Student: The target is a DUF4377 domain-containing protein from Oscillatoriales.

Target sequence: MTFQSEQVKTMSSTTEERVVYVDSKTVPCTGVAPQNCLQVRENPEEEWILFYDAITGFEYEPGYDYKIRIAEKIVDNPPADASLFQWSLLEVLSKTPVN

Starting binder: QRRLRAPYGLYNPGRAYRTENGLTIIYFYEYEDEDGEERVVEVEFDATLDENGELTVEPTIYADEEDVDEEVLELIERDRERLAERLRRHLRAQ

Predicted structure:
Amino acid sequence: MTFQSEQVKTMSSTTEERVVYVDSKTVPCTGVAPQNCLQVRENPEEEWILFYDAITGFEYEPGYDYKIRIAEKIVDNPPADASLFQWSLLEVLSKTPVN
Amino acid sequence: QRRLRAPYGLYNPGRAYRTENGLTIIYFYEYEDEDGEERVVEVEFDATLDENGELTVEPTIYADEEDVDEEVLELIERDRERLAERLRRHLRAQ
Repeated sequence: MTFQSEQVKTMSSTTEERVVYVDSKTVPCTGVAPQNCLQVRENPEEEWILFYDAITGFEYEPGYDYKIRIAEKIVDNPPADASLFQWSLLEVLSKTPVN
Repeated sequence: QRRLRAPYGLYNPGRAYRTENGLTIIYFYEYEDEDGEERVVEVEFDATLDENGELTVEPTIYADEEDVDEEVLELIERDRERLAERLRRHLRAQ
């Protein structure tokens, strides 16, 4: 039996603004069910990482390279199967057609 | 041989929940091995703030590591490092 919860430090979180790139193509992926995922990265030199959620306020259109500014927030007590990181669109910095 | 990256890493919508001293994050790494068989590796990342406010992230791989492709093990370590860096920016002891 352990009763050590009384010494738990209170954790707080902050919203962090970041600039990310979103690829012109989505890819098939499987979260809780089959879907299509956005591909994101912070730097042009990095490999694409799949992003399983919608970015709140972002109207994604396939066929465009995006550079966007987002607000990133951690969900402290997410429901089961919820993403740890929540992204909201702050600004579309560039939207360039890909041919 | 298919080269499936572990696409679930840092932004996986899997499971994340608050613990006494931090967060537990569960990611699934999915790939096709050299024999064409689908593999799924479950990894638990335990992010813990110590009494000095230092954040550590420790992985638990629910598989024998010798059975996990080296490329996937490298992705798991990359994700551990990225989680640690990102969470340090978001989480603070009070």

Tutor: Every structure and binding effect here is predicted, and none is measured.

Student: What do the binder replacements N12->E, E20->L, L87->G and Q94->F do?

Tutor: Predicted affinity falls sharply. The variant cannot be placed reliably on the target, so only the old contacts offer clues. Phenylalanine cannot keep the side-chain hydrogen bond from binder Q94 to target S12, and glycine at 87 may loosen the binder's helix.

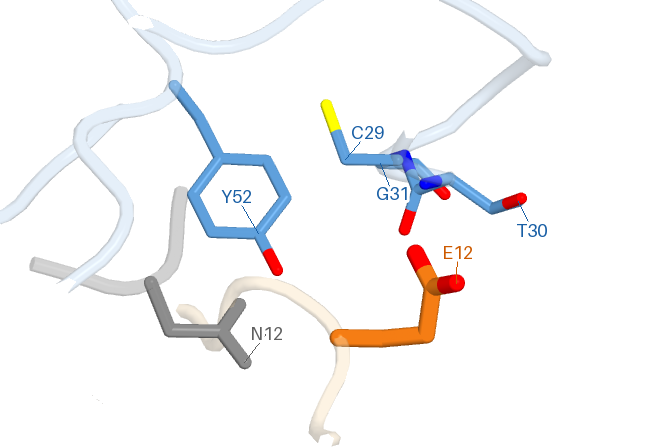
N12->E overlaid on the earlier pose, with the old side chain gray, the new one orange, and target C29, T30, G31 and Y52 blue. The close-ups each come from a single predicted structure, whose polar contacts are dashed; the description keeps to bonds found in a majority of the models.

Student: What about P7->Q, A16->I, L23->I and I25->W?

Tutor: This variant comes out behind the start in the prediction. On the binder's strands, position 16 moves from target L84 to P78, I23 reaches target M11, and W25 stays against target L84. The binder shifts and loses backbone pairing with target S12 and T14, perhaps because of the added bulk.

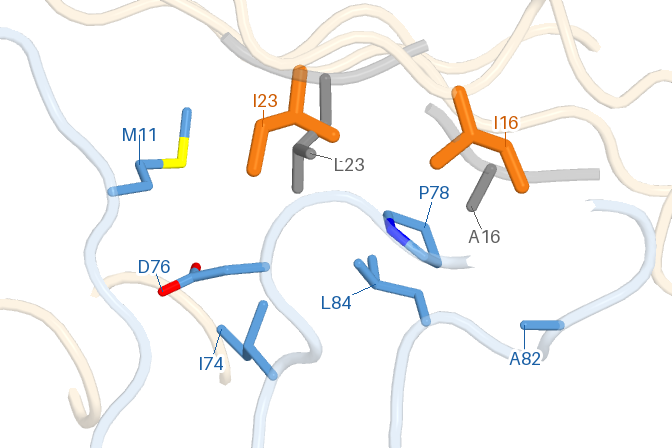
A16->I and L23->I near target M11, P78 and L84.

Student: And Y11->F, I25->V, E51->D and Q94->F?

Tutor: Predicted binding is reduced. Binder Y11, in a loop, nestles among target V40, I49, F51, F85 and W87 and hydrogen-bonds to target R18. Phenylalanine lacks the hydroxyl and keeps only part of that packing. Binder V25 loses target L84, while D51 and F94 give up hydrogen bonds, so the blame may be shared.

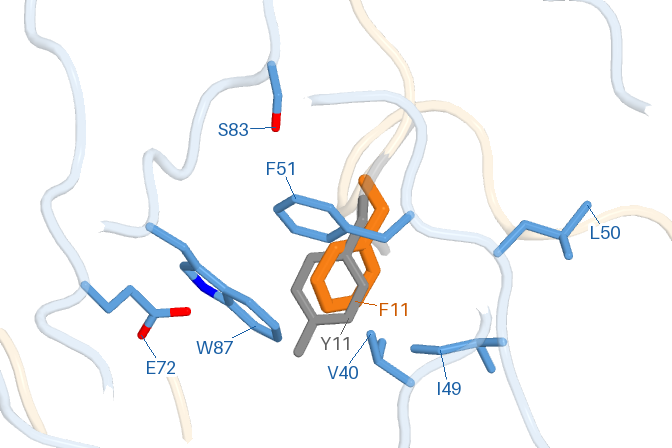
Y11->F among target V40, I49, F51 and W87.

Student: How do P13->T and R86->W fare?

Tutor: They are expected to hurt, and no dependable bound structure emerges. Binder P13 rests on target Y52, while R86, on the helix, forms salt bridges with target E42 and E72. Losing either the loop's rigid proline or that positive charge could matter.

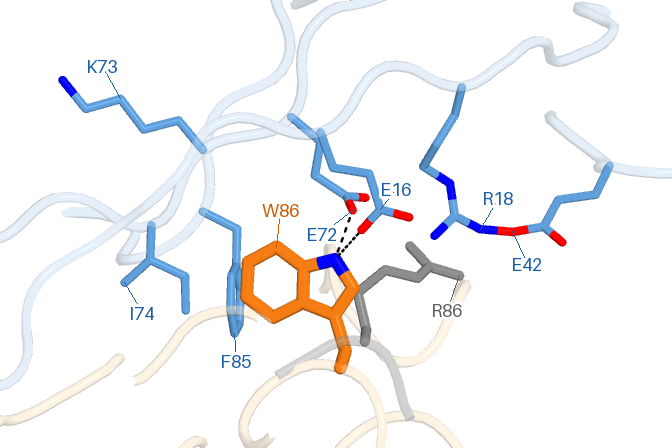
R86->W near target R18, E42, E72 and F85.

Student: What happens with Y8->W, P13->F, G53->Y and H90->K?

Tutor: The variant is less likely to bind, by the model, and its placement is uncertain. Binder H90, at the helix's end, hydrogen-bonds to target T14, E16 and E72 and lies against I74. A flexible lysine may replace that ring poorly, though the other replacements could also be responsible.

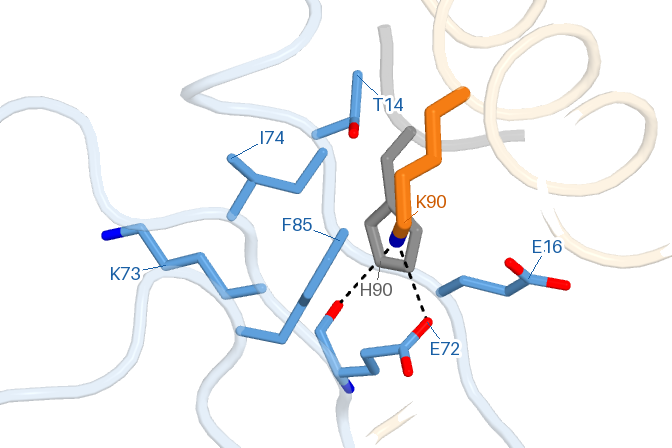
H90->K beside target T14, E16, E72 and I74.

Student: And N12->A alone?

Tutor: Predicted affinity rises, and this variant replaces the start as the reference we build on. The loop asparagine only grazes target Y52 and S83, whereas alanine settles against Y52. Binder P7 also gains contact with target T30, G31 and Y52. A small methyl group probably lets the loop fit more closely against the aromatic ring.

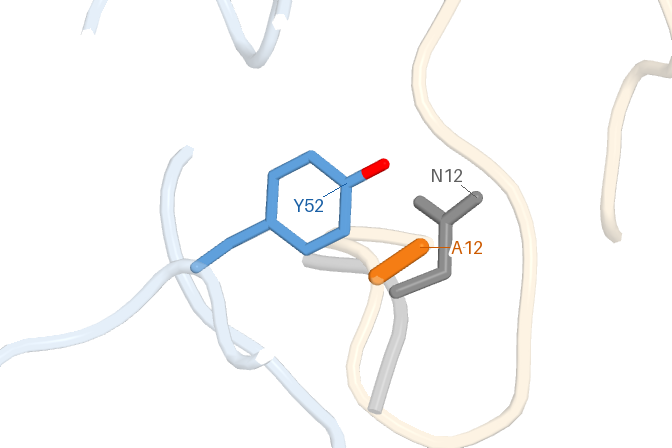
N12->A beside target Y52.

Student: What do Y11->Q and Q94->H do from there?

Tutor: They come out behind in the prediction. Of the hydrophobic cluster around binder position 11, glutamine touches only target F51, suggesting that a large ring fills this site better. Binder H94 keeps its bond to target S12 but loses backbone pairing with V8 and T10, another possible cost.

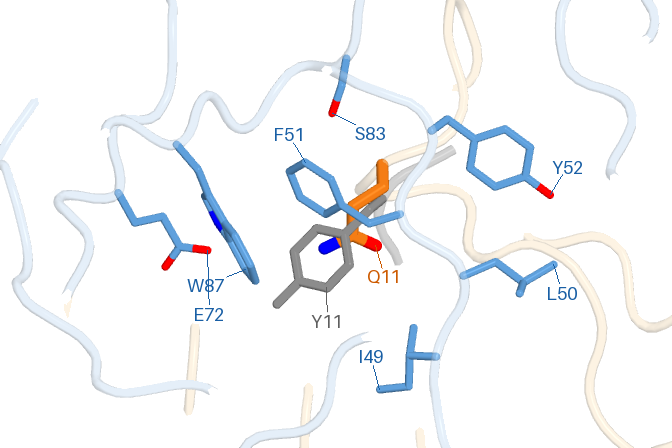
Y11->Q among target I49, F51, S83 and W87.

Student: How about A6->N, P7->E, G14->V and D67->E?

Tutor: Predicted binding is improved, and all four enter the reference. In the binder's loop, N6 rests against target T30, and E7 trades proline's packing for a backbone hydrogen bond to target Y52. Binder V14 pairs backbones with target A82 and touches L84. Position 67 has no lasting target contact before or after. The loop is the likelier source of the gain, but no replacement is isolated.

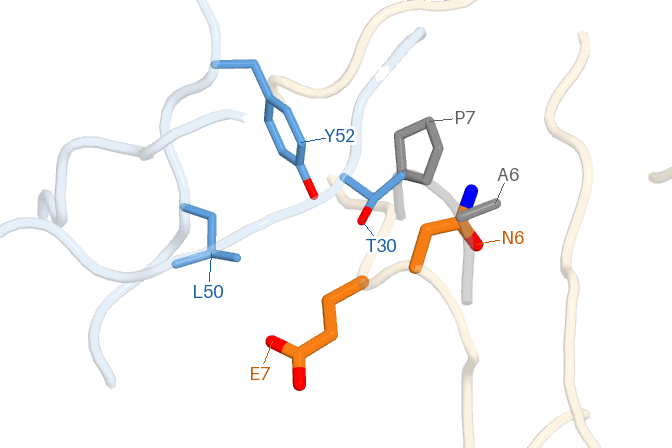
P7->E and A6->N near target T30, L50 and Y52, with the old binder overlaid on the new pose.

Student: What follows from H90->Y and A93->H?

Tutor: Predicted affinity falls a long way. Binder Y90 reaches target F85, but its backbone pairs with target S12 instead of T14, while binder H93 engages target V8 and K9. Binder Y11 also loses its bond to target R18. The larger residues may pull the binder's tail out of its preferred alignment.

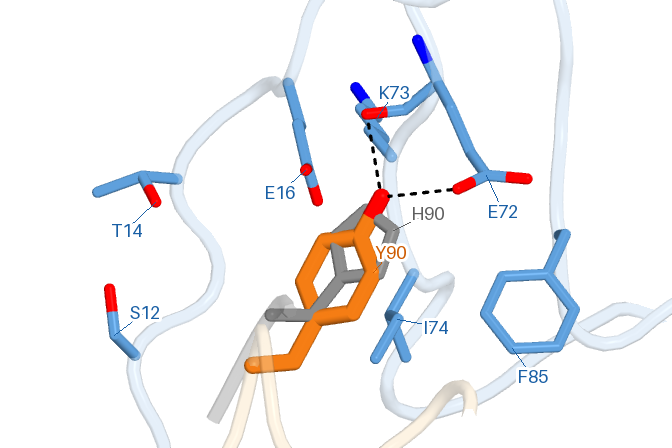
H90->Y near target S12, T14, E72 and F85.

Student: And L10->Y with R89->Y?

Tutor: This variant is much less likely to bind, by the model, which finds no trustworthy arrangement for it. In the reference, loop residue L10 touches target F85, and helix residue R89 forms a salt bridge with target E16. Tyrosine might crowd the first site and cannot supply the charge at the second.

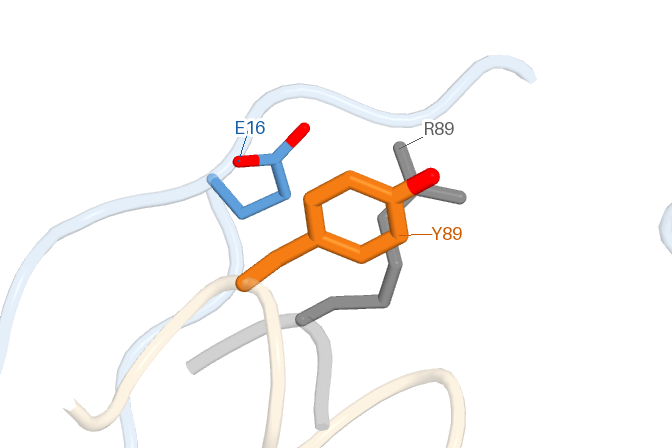
R89->Y beside target E16.

Student: What about N6->E and V14->S?

Tutor: The pair is expected to hurt. Binder position 6 leaves target T30 and brings a negative charge near target E47, which may repel it. Binder S14 keeps backbone pairing with target A82 but exchanges valine's nonpolar contact with target L84 for a hydrogen bond. The helix also loses salt bridges to target E16 and E72.

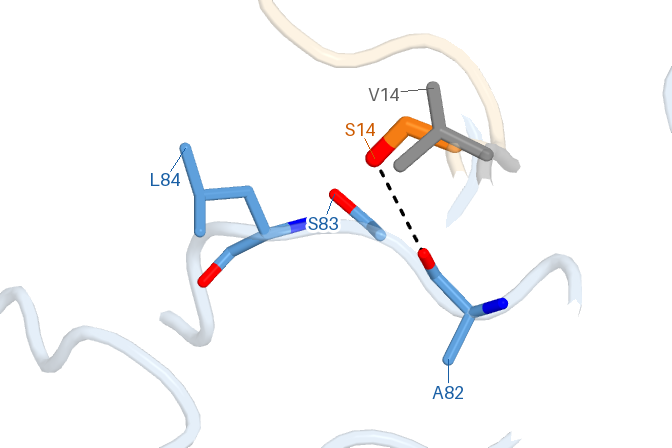
V14->S beside target A82, S83 and L84.

Student: How do E20->W, N21->D, R89->D and Q94->S compare?

Tutor: They come out far behind in the prediction. Binder positions 20 and 21 remain at the fringe. Reversing the charge at 89 switches its partner from target E16 to R18, and binder S94 holds target T10 but loses S12. The binder moves, and its Y11 loses target R18 and V40, so the new salt bridge apparently cannot offset the disruption.

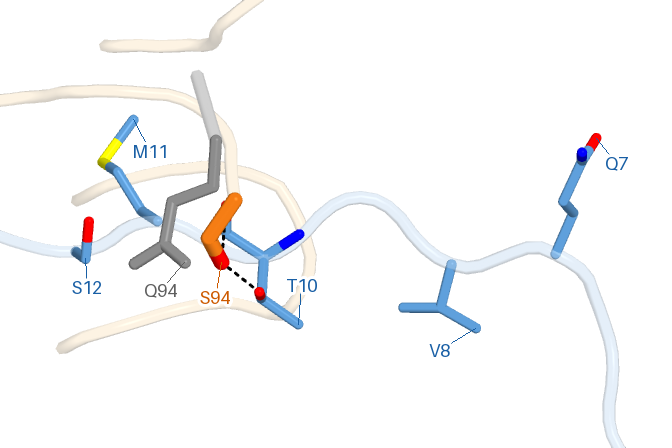
Q94->S near target V8, T10 and S12.

Student: And E7->A with G22->Y?

Tutor: Predicted binding is reduced. Binder A7 touches target Y52 but lacks the earlier backbone hydrogen bond, and loop position 22 only brushes target M11 either way. Binder R86 and Q94 lose bonds to target E16 and S12, respectively. Those losses may matter, or the loop may need glycine's flexibility.

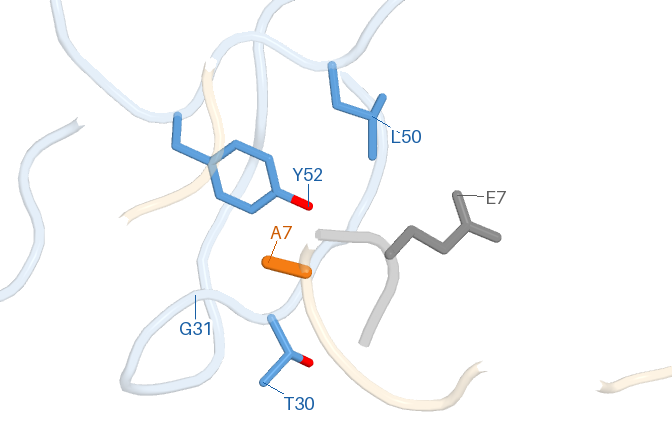
E7->A near target T30, G31, L50 and Y52.

Student: What if N6->E comes with A12->G?

Tutor: Predicted affinity falls. Binder position 6 again loses target T30, and glycine removes the methyl group that meets target Y52. Alanine may be a good size at 12, between glycine and asparagine, although N6->E prevents a clean comparison.

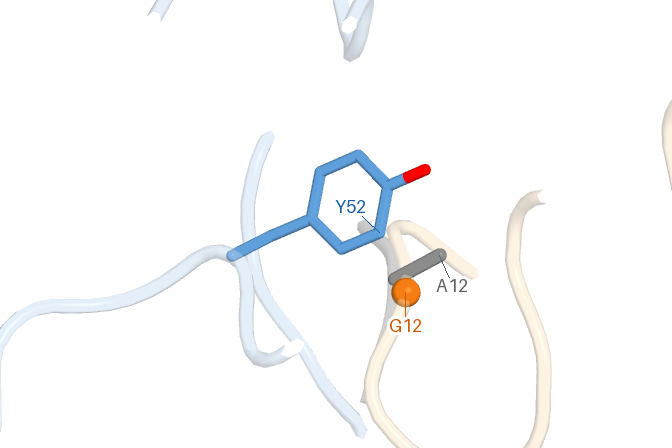
A12->G beside target Y52.

Student: What do P13->Y and R82->Q do?

Tutor: They are expected to hurt badly, and the bound arrangement is unresolved. In the reference, binder P13 fits among target G31, Y52 and D81, where tyrosine may be too large. Binder R82 leans on target I49 from the helix, so its replacement could contribute.

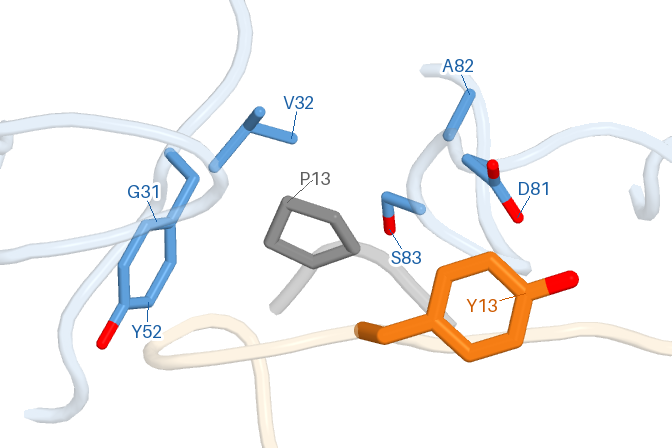
P13->Y overlaid on the earlier pose, near target G31, V32, Y52 and D81.

Student: And E20->P alone?

Tutor: Predicted binding is essentially unchanged, so the reference keeps E20. Either residue in this binder loop only skims target K9, which probably explains the tolerance. Binder Q94 loses its hydrogen bond to target S12 without evident cost.

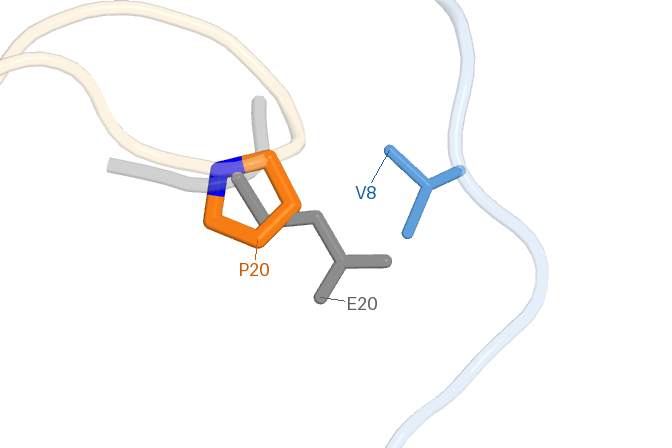
E20->P near target V8.

Student: How about Y8->G and L10->P?

Tutor: This variant comes out ahead in the prediction and becomes the reference. Binder Y8 has little contact, whereas G8 makes a backbone hydrogen bond to target Y52. Position 10 moves from target F85 to I49, and binder P13 gains target V32. Glycine's freedom and proline's constraint may together shape the loop to this surface.

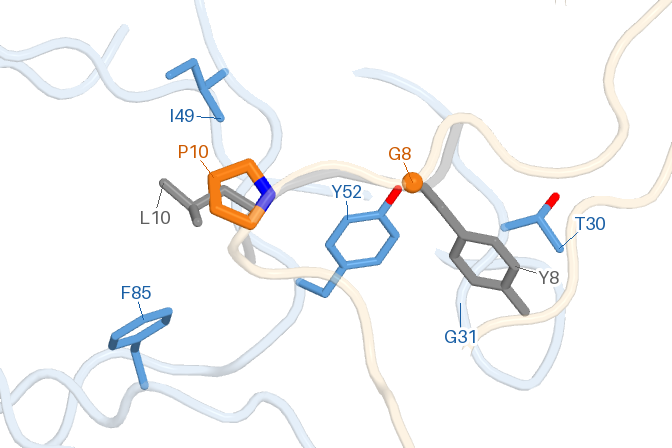
L10->P and Y8->G near target I49, Y52 and F85.

Student: What about R2->P and R78->K?

Tutor: They are expected to help, and both are kept. On the helix, R78 has no lasting contact in the reference, while K78 forms a salt bridge with target E47. Binder position 2 makes no sustained contact either way. The bridge is a plausible contributor, but arginine makes it too in the starting design, so the contacts do not fully explain the gain.

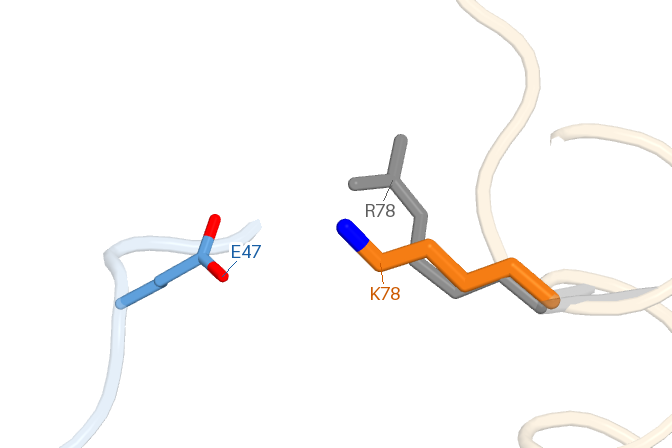
R78->K beside target E47.

Student: Which design is best overall?

Tutor: That variant, which comes out far ahead of the start in the prediction and has a confidently modelled interface. It carries R2->P, A6->N, P7->E, Y8->G, L10->P, N12->A, G14->V, D67->E and R78->K.

Its sequence: QPRLRNEGGPYAPVRAYRTENGLTIIYFYEYEDEDGEERVVEVEFDATLDENGELTVEPTIYADEEEVDEEVLELIEKDRERLAERLRRHLRAQ

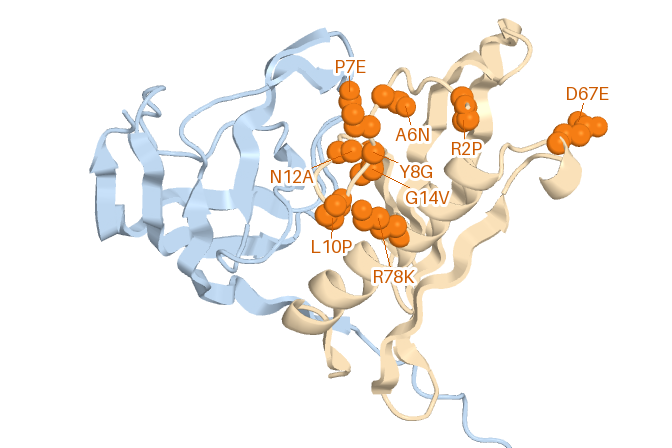
The whole final complex, with the target pale blue, the binder pale orange and side chains that differ from the start as orange spheres.

Student: So what does this target want from a binder?

Tutor: The predictions favor a closely fitting loop at binder positions 6 to 14. Its anchor is aromatic Y11, among target V40, I49, F51, F85 and W87. Small A12 and compact P13 meet target Y52, and alanine at 12 is the only gain traced to a single replacement. Supported as parts of combinations are N6 against target T30, P10 against target I49, and backbone hydrogen bonds from G8 and V14.

They also favor positive side chains on the helix, with K78 near target E47, R89 near target E42 and R86 lying against target F85, although the salt-bridge partners vary between designs. Binder H90 supplies a compact polar ring beside target E72 and I74, and the backbones of H90, R92 and Q94 pair with target T14, S12 and T10. Aliphatic residues complete the interface, with L23 and I25 on target L84, and L49 and L91 on target M11.

The predictions disfavor variants that replace binder Y11, P13, R86, R89, H90 or Q94, put glutamate at 6, or add bulk at 16 and 25. Each of those warnings comes from combined replacements, so none fixes the cost of one residue alone.